Target, Mini-ribonuclease 3 from Alicyclobacillaceae: MKQLWRVEDISPLGLAFIGDAIWEIYARNHCLNLGVRRPRDLHLRCTRYVAASAQAEALKMLEPVLNEAELEMVRRGRNQKSAHVRRNVDVLVYRYSTGFETLIGYLHATDQIERLHELAALALAYLDEIER
Binder, the starting nanobody and first baseline: QVQLVESGGGLVQAGASLRLSCAASGSINDDSFGILGWYRQAPGKQRELVAAILIQYDATNYADSVKGRFTISRDRAKNMVYLQMNSLKPEDTAVYYCNFLQVNYYSAESSWGQGTQVTVSS

Modelled complex:
């Protein structure tokens, strides 16, 4: 599908919008790779990766390896005032999760497939280790 | 598969220093894609990252609670990972684990040590 829009014309929340969907695909595939099969169990397990707290933890771990452009995207996403603050979620945690999703959306939208896979693989593996 | 053994834990007073060591029985080369680090688990709490080296990047990460006090390092020749812990506080009391998480496109392989107890008294 051809992308008819430019990244520089999209708000950080717009990038987070698509990044949420892209990250969901990674999280769901990861659950299937772990051998989870029942639909209810898939939904429950996927929450471990897509929850704002999980995304925030992943971003904190990844920050030291991000380049300047990636850090700028994270910063722009974290600095957004959001109308979608989820219940029982710390505002700082939510801002970090928005930064994470903005980064994912940016890498997707700029066709940086190898970089996106690399960072996603680290994040998913790390999140499994802190739950062990 | 890398096997890891921690040492250097003990009972110390607040403000003291300890150096934890982790001996690896297999090669951990600079081409490894993954995380080599120290985690800790206090009674009744989840295991948390303390300090890590993201190997291929040669980058380090620290938990906010230990920044400025703890330092992770490697001795590649001796195949050792260290955690220098300064200005210890009672809240640092935990079992400390060494971990190597090797990450591939489709999988991850994890090696854990058996842990070393650190107890910090006031």
């Amino acid at each position: 599908m051809k992308q008819l829009w430019r990244v520089e014309d999209i708000s950080p929340l717009g990038l987070a919008f698509i990044g949420d969907a892209i990250w969901e695909i990674y999280a769901r595939n990861h659950c299937l790779n772990l051998g989870v099969r029942r639909p209810r169990d898939l939904h429950l397990r996927c929450t471990r990766y897509v929850a704002a707290s999980a995304q925030a933890e992943a971003l904190k771990m990844l920050e030291p390896v991000l380049n300047e452009a990636e850090l700028e995207m994270v910063r722009r996403g974290r600095n957004q005032k959001s109308a979608h603050v989820r219940r029982n979620v710390d505002v700082l945690v939510y801002r970090y999760s928005t930064g994470f999703e903005t980064l994912i959306g940016y890498l997707h939208a700029t066709d940086q497939i190898e970089r996106l896979h690399e960072l996603a693989a680290l994040a998913l593996a790390y999140l499994d280790e802190i739950e062990r | 598969q890398v096997q890891l053994v921690e040492s250097g834990g003990g009972l110390v007073q607040a403000g003291a220093s300890l150096r934890l060591s982790c001996a690896a029985s297999g090669s951990i080369n600079d081409d490894s894609f993954g995380i080599l680090g120290w985690y800790r688990q206090a009674p009744g709490k989840q295991r948390e990252l303390v300090a890590a080296i993201l190997i291929q990047y040669d980058a380090t990460n620290y938990a906010d609670s230990v920044k400025g006090r703890f330092t992770i390092s490697r001795d590649r020749a001796k195949n050792m990972v260290y955690l220098q812990m300064n200005s210890l506080k009672p809240e640092d009391t935990a079992v400390y684990y060494c971990n190597f998480l090797q990450v591939n496109y489709y999988s991850a392989e994890s090696s854990w040590g058996q842990g070393t107890q650190v107890t910090v008294s006031s």

Nothing here is measured: the complexes are predicted structures, and each verdict on binding is computed from how the predicted interface rates. Both chains are numbered sequentially as shown.

### Trial 1: D31->G, L54->Y, Y105->T

What happens when three binding loops change at once? D31 sits in CDR1 and has no steady contact with the target. L54, in CDR2, rests against the target's V65. Y105, in CDR3, lies against the target's H117. The mutations remove a charge, exchange a greasy side chain for an aromatic one with a hydroxyl, and shrink a large ring to a small polar group.

Result: The predicted effect is positive, and all three mutations enter the baseline. Y54 now touches M61, P64 and V65, and its side chain hydrogen-bonds to the backbone of M61. G31 and T105 make no steady contact. Elsewhere, L101 gains Y126, while I35 loses Y126 and the hydrogen bonds from Y57 to E118 and from N61 to the backbone of M61 disappear. The broader reach of Y54 probably helps, but the three mutations are not separated.

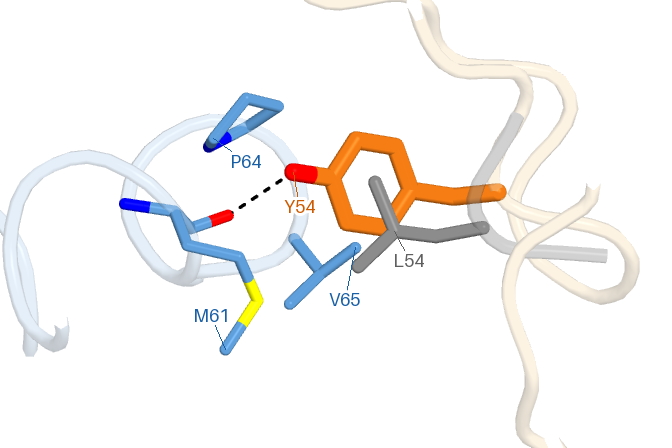
L54->Y, with the old side chain in gray, the new one in orange and the target's M61, P64 and V65 in blue. Here and below, any dashes link polar atoms that lie close in one sampled model; only those that persist from model to model count as bonds in the text.

### Trial 2: F33->I, L101->F, S110->Y

Can the hydrophobic contacts be reshaped by trading an aromatic for an aliphatic in one loop and the reverse in another? In the baseline, F33 of CDR1 touches V65, E118 and L122 of the target. L101 of CDR3 lies against L122, A125, Y126 and E129, and S110, also in CDR3, hydrogen-bonds to E129. Here S110 becomes a much larger tyrosine.

Result: The predicted effect is strongly negative, so the baseline stays. The modelled complex has no reliable placement of the binder, and no new contacts can be read from it. One possible reason is that the changed sizes no longer fit together, though nothing shows which mutation matters most.

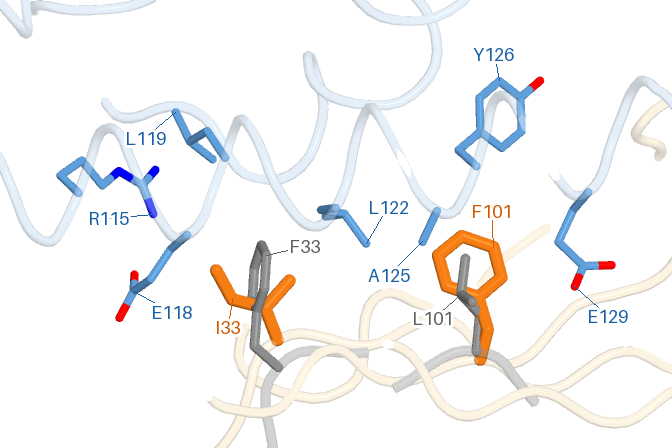
F33->I and L101->F, with the target's R115, E118, L119, L122, A125, Y126 and E129.

### Trial 3: F33->M, N61->F

Does a flexible side chain serve at position 33, and an aromatic one at position 61? F33 in CDR1 contacts V65, E118 and L122. N61 in CDR2 touches P64, and its side chain hydrogen-bonds to the backbone of K60. The second mutation gives up that polar group for a hydrophobic ring.

Result: Here the predicted effect is positive, and both mutations join the baseline. M33 keeps E118 and L122 but not V65. F61 touches M61 and P64, N99 gains a hydrogen bond to E129, and L101 loses Y126. A plausible reason is that F61 adds hydrophobic contact with M61, which may repay the lost hydrogen bond; the pair was tested only together.

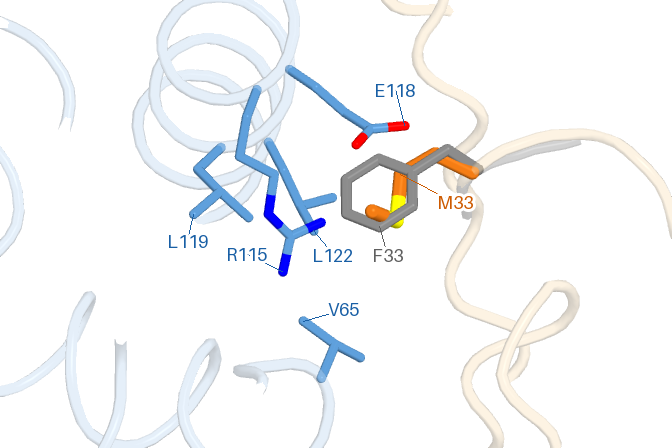
F33->M, with the target's V65, R115, E118, L119 and L122.

### Trial 4: Y54->K, F61->L

How much do the two CDR2 aromatics matter? Y54 touches M61, P64 and V65 and hydrogen-bonds to the backbone of M61. F61 lies against M61 and P64. The mutations put a charged, flexible lysine at 54 and a smaller, non-aromatic leucine at 61.

Result: A strongly negative predicted effect leaves the baseline unchanged. The model does not settle on a trustworthy position for the binder, so the fate of each contact is unknown. Lysine's charge is probably a poor match for the hydrophobic side chains around position 54, but the leucine could share the blame.

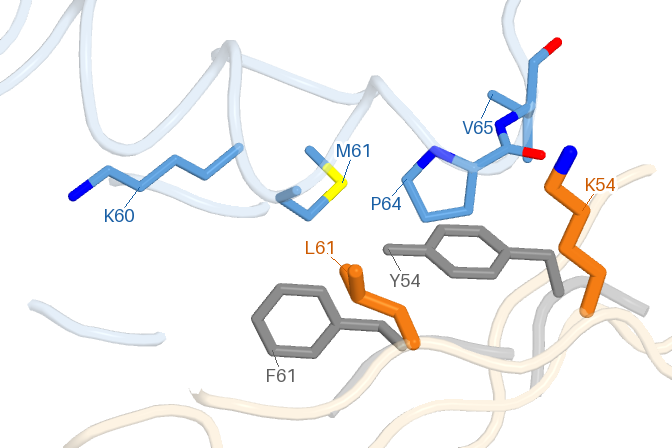
Y54->K and F61->L laid onto the earlier design's pose, with the target's K60, M61, P64 and V65.

### Trial 5: Y54->W, Y57->R

Is a bigger aromatic at 54 as good as tyrosine, and can 57 carry a positive charge? Y54 has the contacts described in Trial 4. Y57, also in CDR2, touches V65 and hydrogen-bonds to the target's R115.

Result: The predicted effect is again strongly negative, and neither mutation is kept. W54 reaches M61, L62, V65 and L122 but loses P64 and the hydrogen bond to the backbone of M61. R57 still touches V65, and its side chain now bonds to that residue's backbone instead of to R115. F61 loses P64, N99 loses its hydrogen bond to E129, and L101 loses E129, while V103 gains E118. Tryptophan's larger size may shift the neighboring contacts, although R57 could do so too.

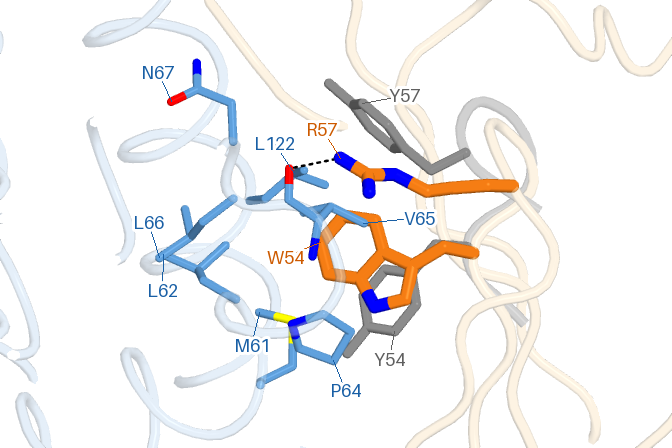
Y54->W and Y57->R, with the target's M61, L62, P64, V65, L66, N67 and L122.

### Trial 6: T60->I, L101->V, S110->R

Does a positive charge aimed at an acidic stretch of the target improve the interface? S110 in CDR3 hydrogen-bonds to E129. L101 lies against A125 and E129, and T60 in CDR2 only grazes P64. Arginine replaces the serine, while valine shortens the leucine and isoleucine makes position 60 more hydrophobic.

Result: The predicted effect is negative, and the baseline holds. R110 does form salt bridges with D128 and E129, and M33 gains V65. But V101 no longer touches A125, N99 loses its hydrogen bond to E129, and I60 still only grazes P64. The shorter valine probably costs hydrophobic contact that the new charge pairs do not repay.

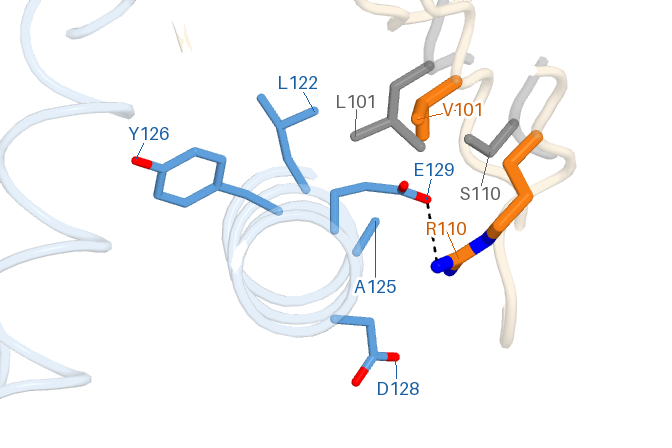
S110->R and L101->V, with the target's L122, A125, Y126, D128 and E129.

### Trial 7: Y54->S, Y57->F, L101->G

What if two large side chains are cut back and a third loses only its hydroxyl? Y54 touches M61, P64 and V65 and bonds to the backbone of M61. Y57 touches V65 and hydrogen-bonds to R115. L101 contacts A125 and E129. Phenylalanine at 57 keeps the ring; serine and glycine at the other two positions are far smaller.

Result: Strongly negative is the predicted effect, and the baseline is unchanged. No dependable arrangement of the complex emerges. Losing bulk at both 54 and 101 is a likely cause, but the individual shares cannot be told apart.

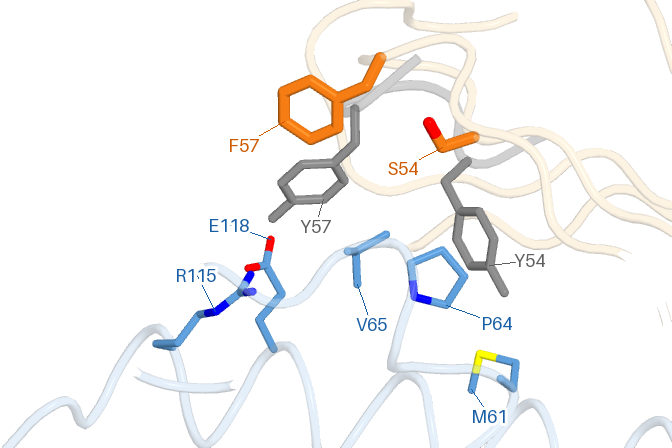
Y54->S and Y57->F laid onto the earlier design's pose, with the target's M61, P64, V65, R115 and E118.

### Trial 8: I35->F, Y57->T, L101->G

Can a larger ring in CDR1 make up for smaller side chains in the other two loops? I35 touches M61 and L122. Y57 touches V65 and hydrogen-bonds to R115, and L101 contacts A125 and E129.

Result: The answer is no: the predicted effect is strongly negative, and nothing is carried forward. F35 keeps L122 but loses M61, T57 has only a marginal contact with V65, and G101 has no steady contact. N99 also loses its hydrogen bond to E129. R47 gains a salt bridge with E129 and F61 gains K60, yet these do not rescue the result. The simplest inference is lost side-chain bulk at 57 and 101.

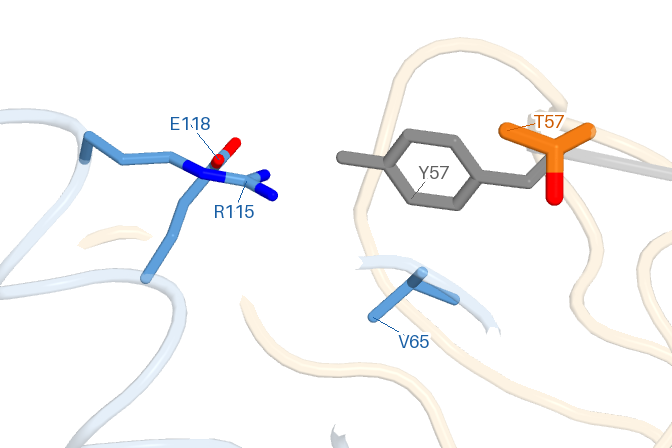
Y57->T, with the target's V65, R115 and E118.

### Trial 9: M33->R, Y57->W

Position 33 lies beside an acidic residue, so would arginine suit it? M33 touches E118 and L122. Y57, which touches V65 and hydrogen-bonds to R115, becomes a larger aromatic in the same trial.

Result: The predicted effect is negative, and the baseline remains. R33 forms a salt bridge with E118 but loses L122. W57 keeps V65 without the bond to R115. Q46 gains a hydrogen bond to E131, while F61 loses M61, L101 loses E129 and N99 loses its hydrogen bond to E129. Arginine probably satisfies the acid at the expense of the hydrophobic neighbor, though W57 may contribute to the losses.

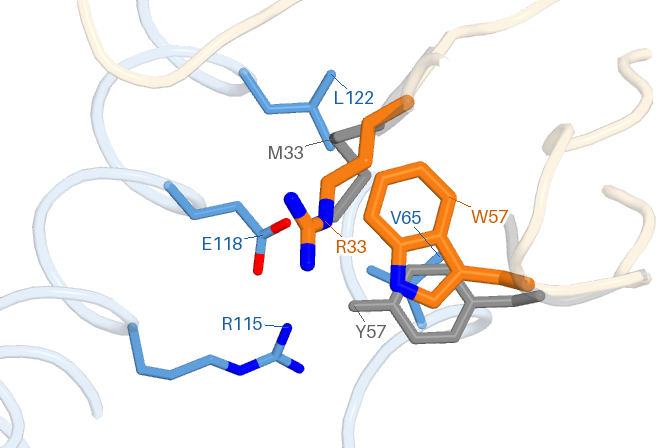
M33->R and Y57->W, with the target's V65, R115, E118 and L122.

### Trial 10: F61->D, S110->N

Will position 61 accept a negative charge? F61 lies against M61 and P64. S110 hydrogen-bonds to E129, and asparagine is a somewhat larger polar replacement there.

Result: The model predicts a strongly negative effect, and both mutations are dropped. The binder's placement is too uncertain to read contacts from. Aspartate is probably a poor partner for M61 and P64, which offer hydrophobic surface, but N110 is not tested alone.

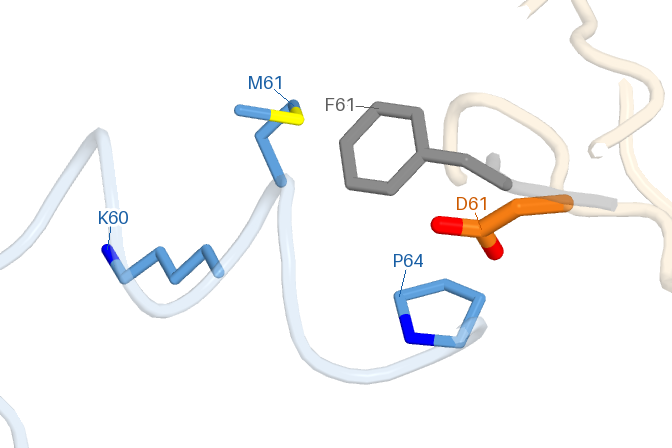
F61->D, with the target's K60, M61 and P64.

### Trial 11: A59->Y, A108->Y

Could two small alanines be missed chances for contact? A59 in CDR2 touches P64, and A108 in CDR3 just brushes A125. Both become tyrosine, which adds a large ring and a hydroxyl.

Result: Despite more local contact, the predicted effect is strongly negative, and the alanines stay. Y59 touches P64 and V65. Y108 touches A125 and D128 and hydrogen-bonds to D128. The only listed loss is the hydrogen bond from N99 to E129, which seems too little to explain the size of the drop. Crowding by the added bulk is possible but not shown.

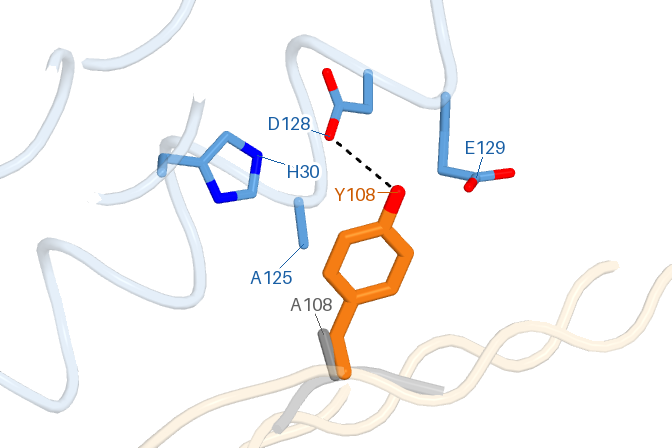
A108->Y, with the target's H30, A125, D128 and E129.

### Trial 12: S32->R, E109->Y

Can residues without steady target contacts still matter? S32 in CDR1 and E109 in CDR3 are both in that class. One mutation adds a positive charge; the other replaces a negative charge with an aromatic ring.

Result: The predicted effect is positive, and R32 and Y109 become part of the baseline. Neither new side chain makes a steady contact, and the one listed gain is L101 reaching Y126. The contacts do not explain the improvement, nor do they show which mutation brings it.

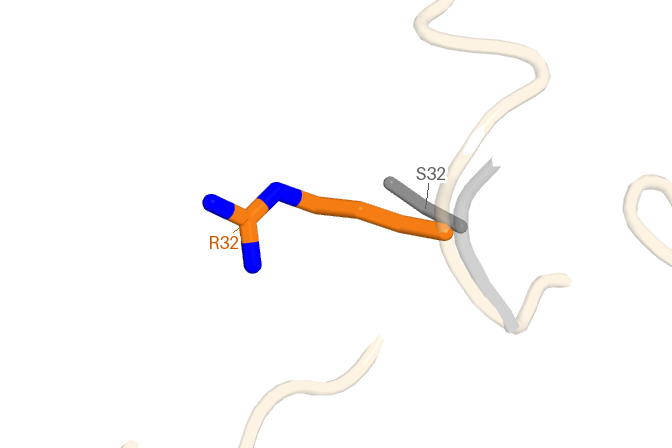
S32->R, where no target residue is close enough to be drawn.

### Trial 13: M33->F, G34->N

Does phenylalanine belong at 33 now that its surroundings have changed? M33 touches E118 and L122. Its neighbor G34 has no steady contact and gains a polar side chain.

Result: A positive predicted effect carries both mutations into the baseline. F33 touches V65, E118 and L122, while N34 makes no steady contact. R32 now touches E118 and forms a salt bridge with it, though it also sits close to the like-charged R115. In exchange, I35 loses M61, Y57 loses its hydrogen bond to R115 and A59 loses P64. The regained contact with V65 may help, but N34 came along with it.

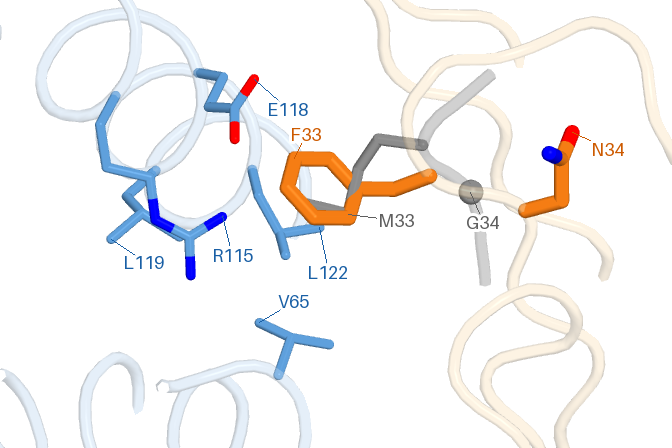
M33->F and G34->N, with the target's V65, R115, E118, L119 and L122.

### Trial 14: Y54->H, L101->E, V103->Q

What if three contact positions become more polar? Y54 touches M61, P64 and V65 and bonds to the backbone of M61. L101 lies against A125 and E129, and V103, in CDR3, against A121 and L122.

Result: The predicted effect is strongly negative, and the baseline stands. The complex is not modelled with any certainty, so no contacts can be compared. A likely contributor is E101, which would bring a negative charge to a place where leucine lies beside E129.

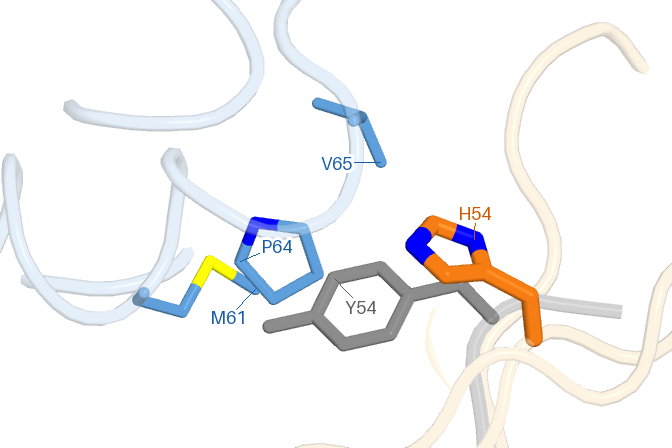
Y54->H laid onto the earlier design's pose, with the target's M61, P64 and V65.

### Trial 15: Y54->V, Y57->W

Is hydrophobic character alone enough at 54? Y54 makes the same contacts as in Trial 14, including its hydrogen bond. Y57 now touches only V65. Valine is hydrophobic but small and has no polar group, while tryptophan enlarges the ring at 57.

Result: Apparently not, since the predicted effect is strongly negative and the baseline is kept. V54 holds P64 and V65 but loses M61 and the bond to its backbone. W57 still touches V65, and F61 gains P64. Valine's lack of a hydrogen-bonding side chain is a reasonable explanation, with W57 as a possible accomplice.

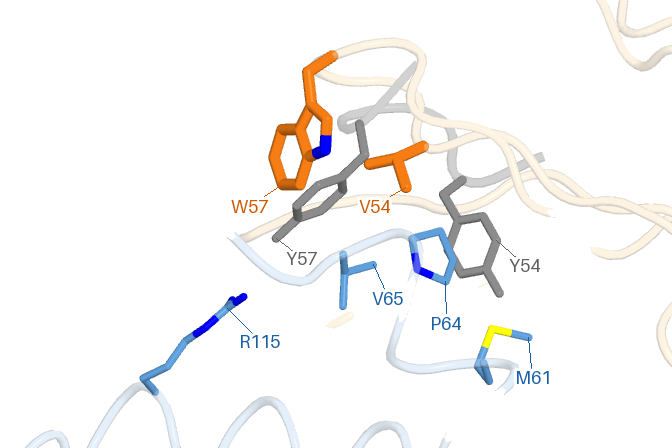
Y54->V and Y57->W, with the target's M61, P64, V65 and R115.

### Trial 16: Y57->E, F61->N

Can CDR2 trade two aromatics for polar side chains? Y57 touches V65, and F61 touches K60 and M61. Glutamate brings a negative charge to 57, and asparagine returns to 61.

Result: The predicted effect is neutral, and the baseline stays as it is. E57 still touches V65. N61 touches P64, and its side chain hydrogen-bonds to the backbone of K60, while I35 gains M61. The regained polar bond may offset the lost ring at 61.

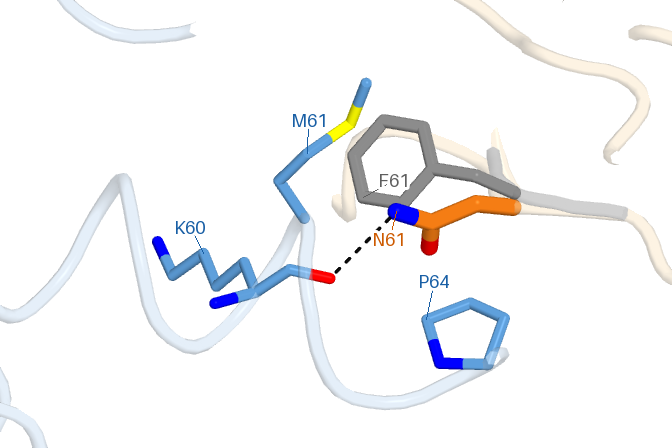
F61->N, with the target's K60, M61 and P64.

### Trial 17: Y57->Q, N99->K

Is a salt bridge better than a hydrogen bond at E129? N99 in CDR3 hydrogen-bonds to that residue, and lysine could pair with its charge. Y57, which touches V65, becomes a polar, non-aromatic glutamine.

Result: The predicted effect is negative, and neither mutation is adopted. K99 touches E129 and forms the salt bridge, Q57 keeps V65, Y54 gains L122 and A59 gains P64. However, Y39 loses Y126 and I130, and W112 loses its hydrogen bond to E129. The new charge pair may not make up for those losses.

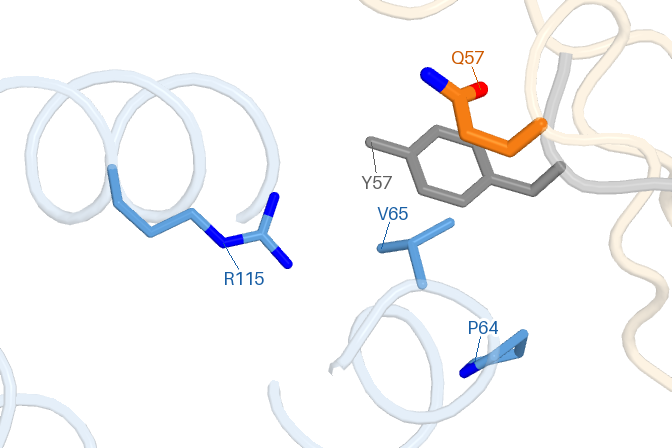
Y57->Q, with the target's P64, V65 and R115.

### Trial 18: R32->I, A108->V

Does the charge at 32 matter? R32 touches E118 and forms a salt bridge with it, close to R115. A108 only skims A125. Isoleucine removes the charge, and valine adds a little bulk.

Result: The predicted effect is neutral, so the baseline does not change. I32 still touches E118 but has no salt bridge, V108 makes fuller contact with A125, and W112 loses its hydrogen bond to E129. Added hydrophobic contact may balance the lost polar ones.

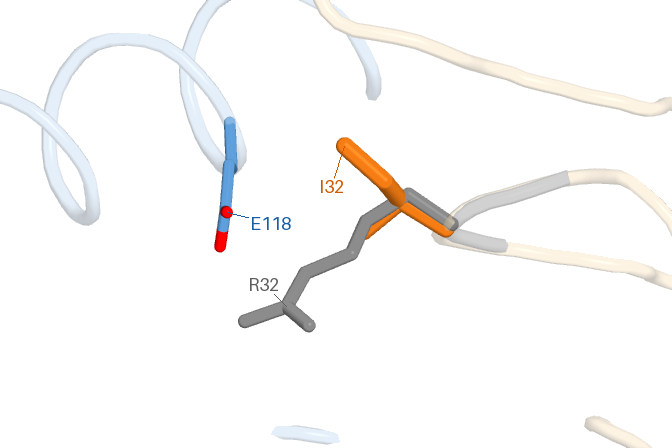
R32->I, with the target's E118.

### The best design

The best design is the baseline set in Trial 13. Compared with the start, its predicted effect is strongly positive, and its interface is modelled with confidence. It carries D31->G, S32->R, G34->N, L54->Y, N61->F, Y105->T and E109->Y, with the original F33 restored.

Final binder: QVQLVESGGGLVQAGASLRLSCAASGSINDGRFNILGWYRQAPGKQRELVAAIYIQYDATFYADSVKGRFTISRDRAKNMVYLQMNSLKPEDTAVYYCNFLQVNTYSAYSSWGQGTQVTVSS

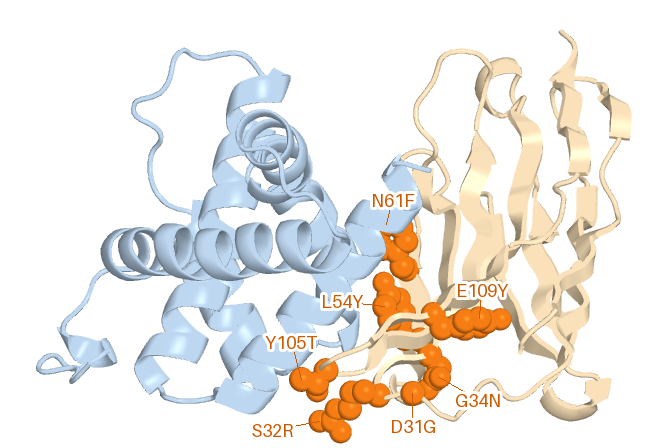
The whole final complex, with the target in pale blue, the binder in pale orange and the side chains that differ from the start as orange spheres.

### What this target wants from a binder

The predictions favor a binder that covers the hydrophobic surface of M61, P64, V65, L122 and A125 and places modest polar groups near E129. Tyrosine at 54 is the clearest preference: K, W, S, H and V all appear in strongly negative trials, though never alone. Leucine at 101 follows the same pattern, with F, V, G and E all in losing combinations. Position 33 accepts F or M, while I and R appear only in negative trials.

Other positions are more forgiving. Position 61 works with F or N, but L and D appear in strongly negative trials. At 57, no replacement for Y improves the prediction, though E is tolerated alongside N61. Position 32 can be R or I.

Near E129, the predictions favor keeping N99 and S110. Salt bridges gained in Trials 6, 8, 9 and 17 did not bring a better prediction, so avoid buying charge pairs with hydrophobic contact. Avoid, too, filling the small positions 59 and 108 with tyrosine together. Because every trial combined mutations, these remain preferences to test one at a time.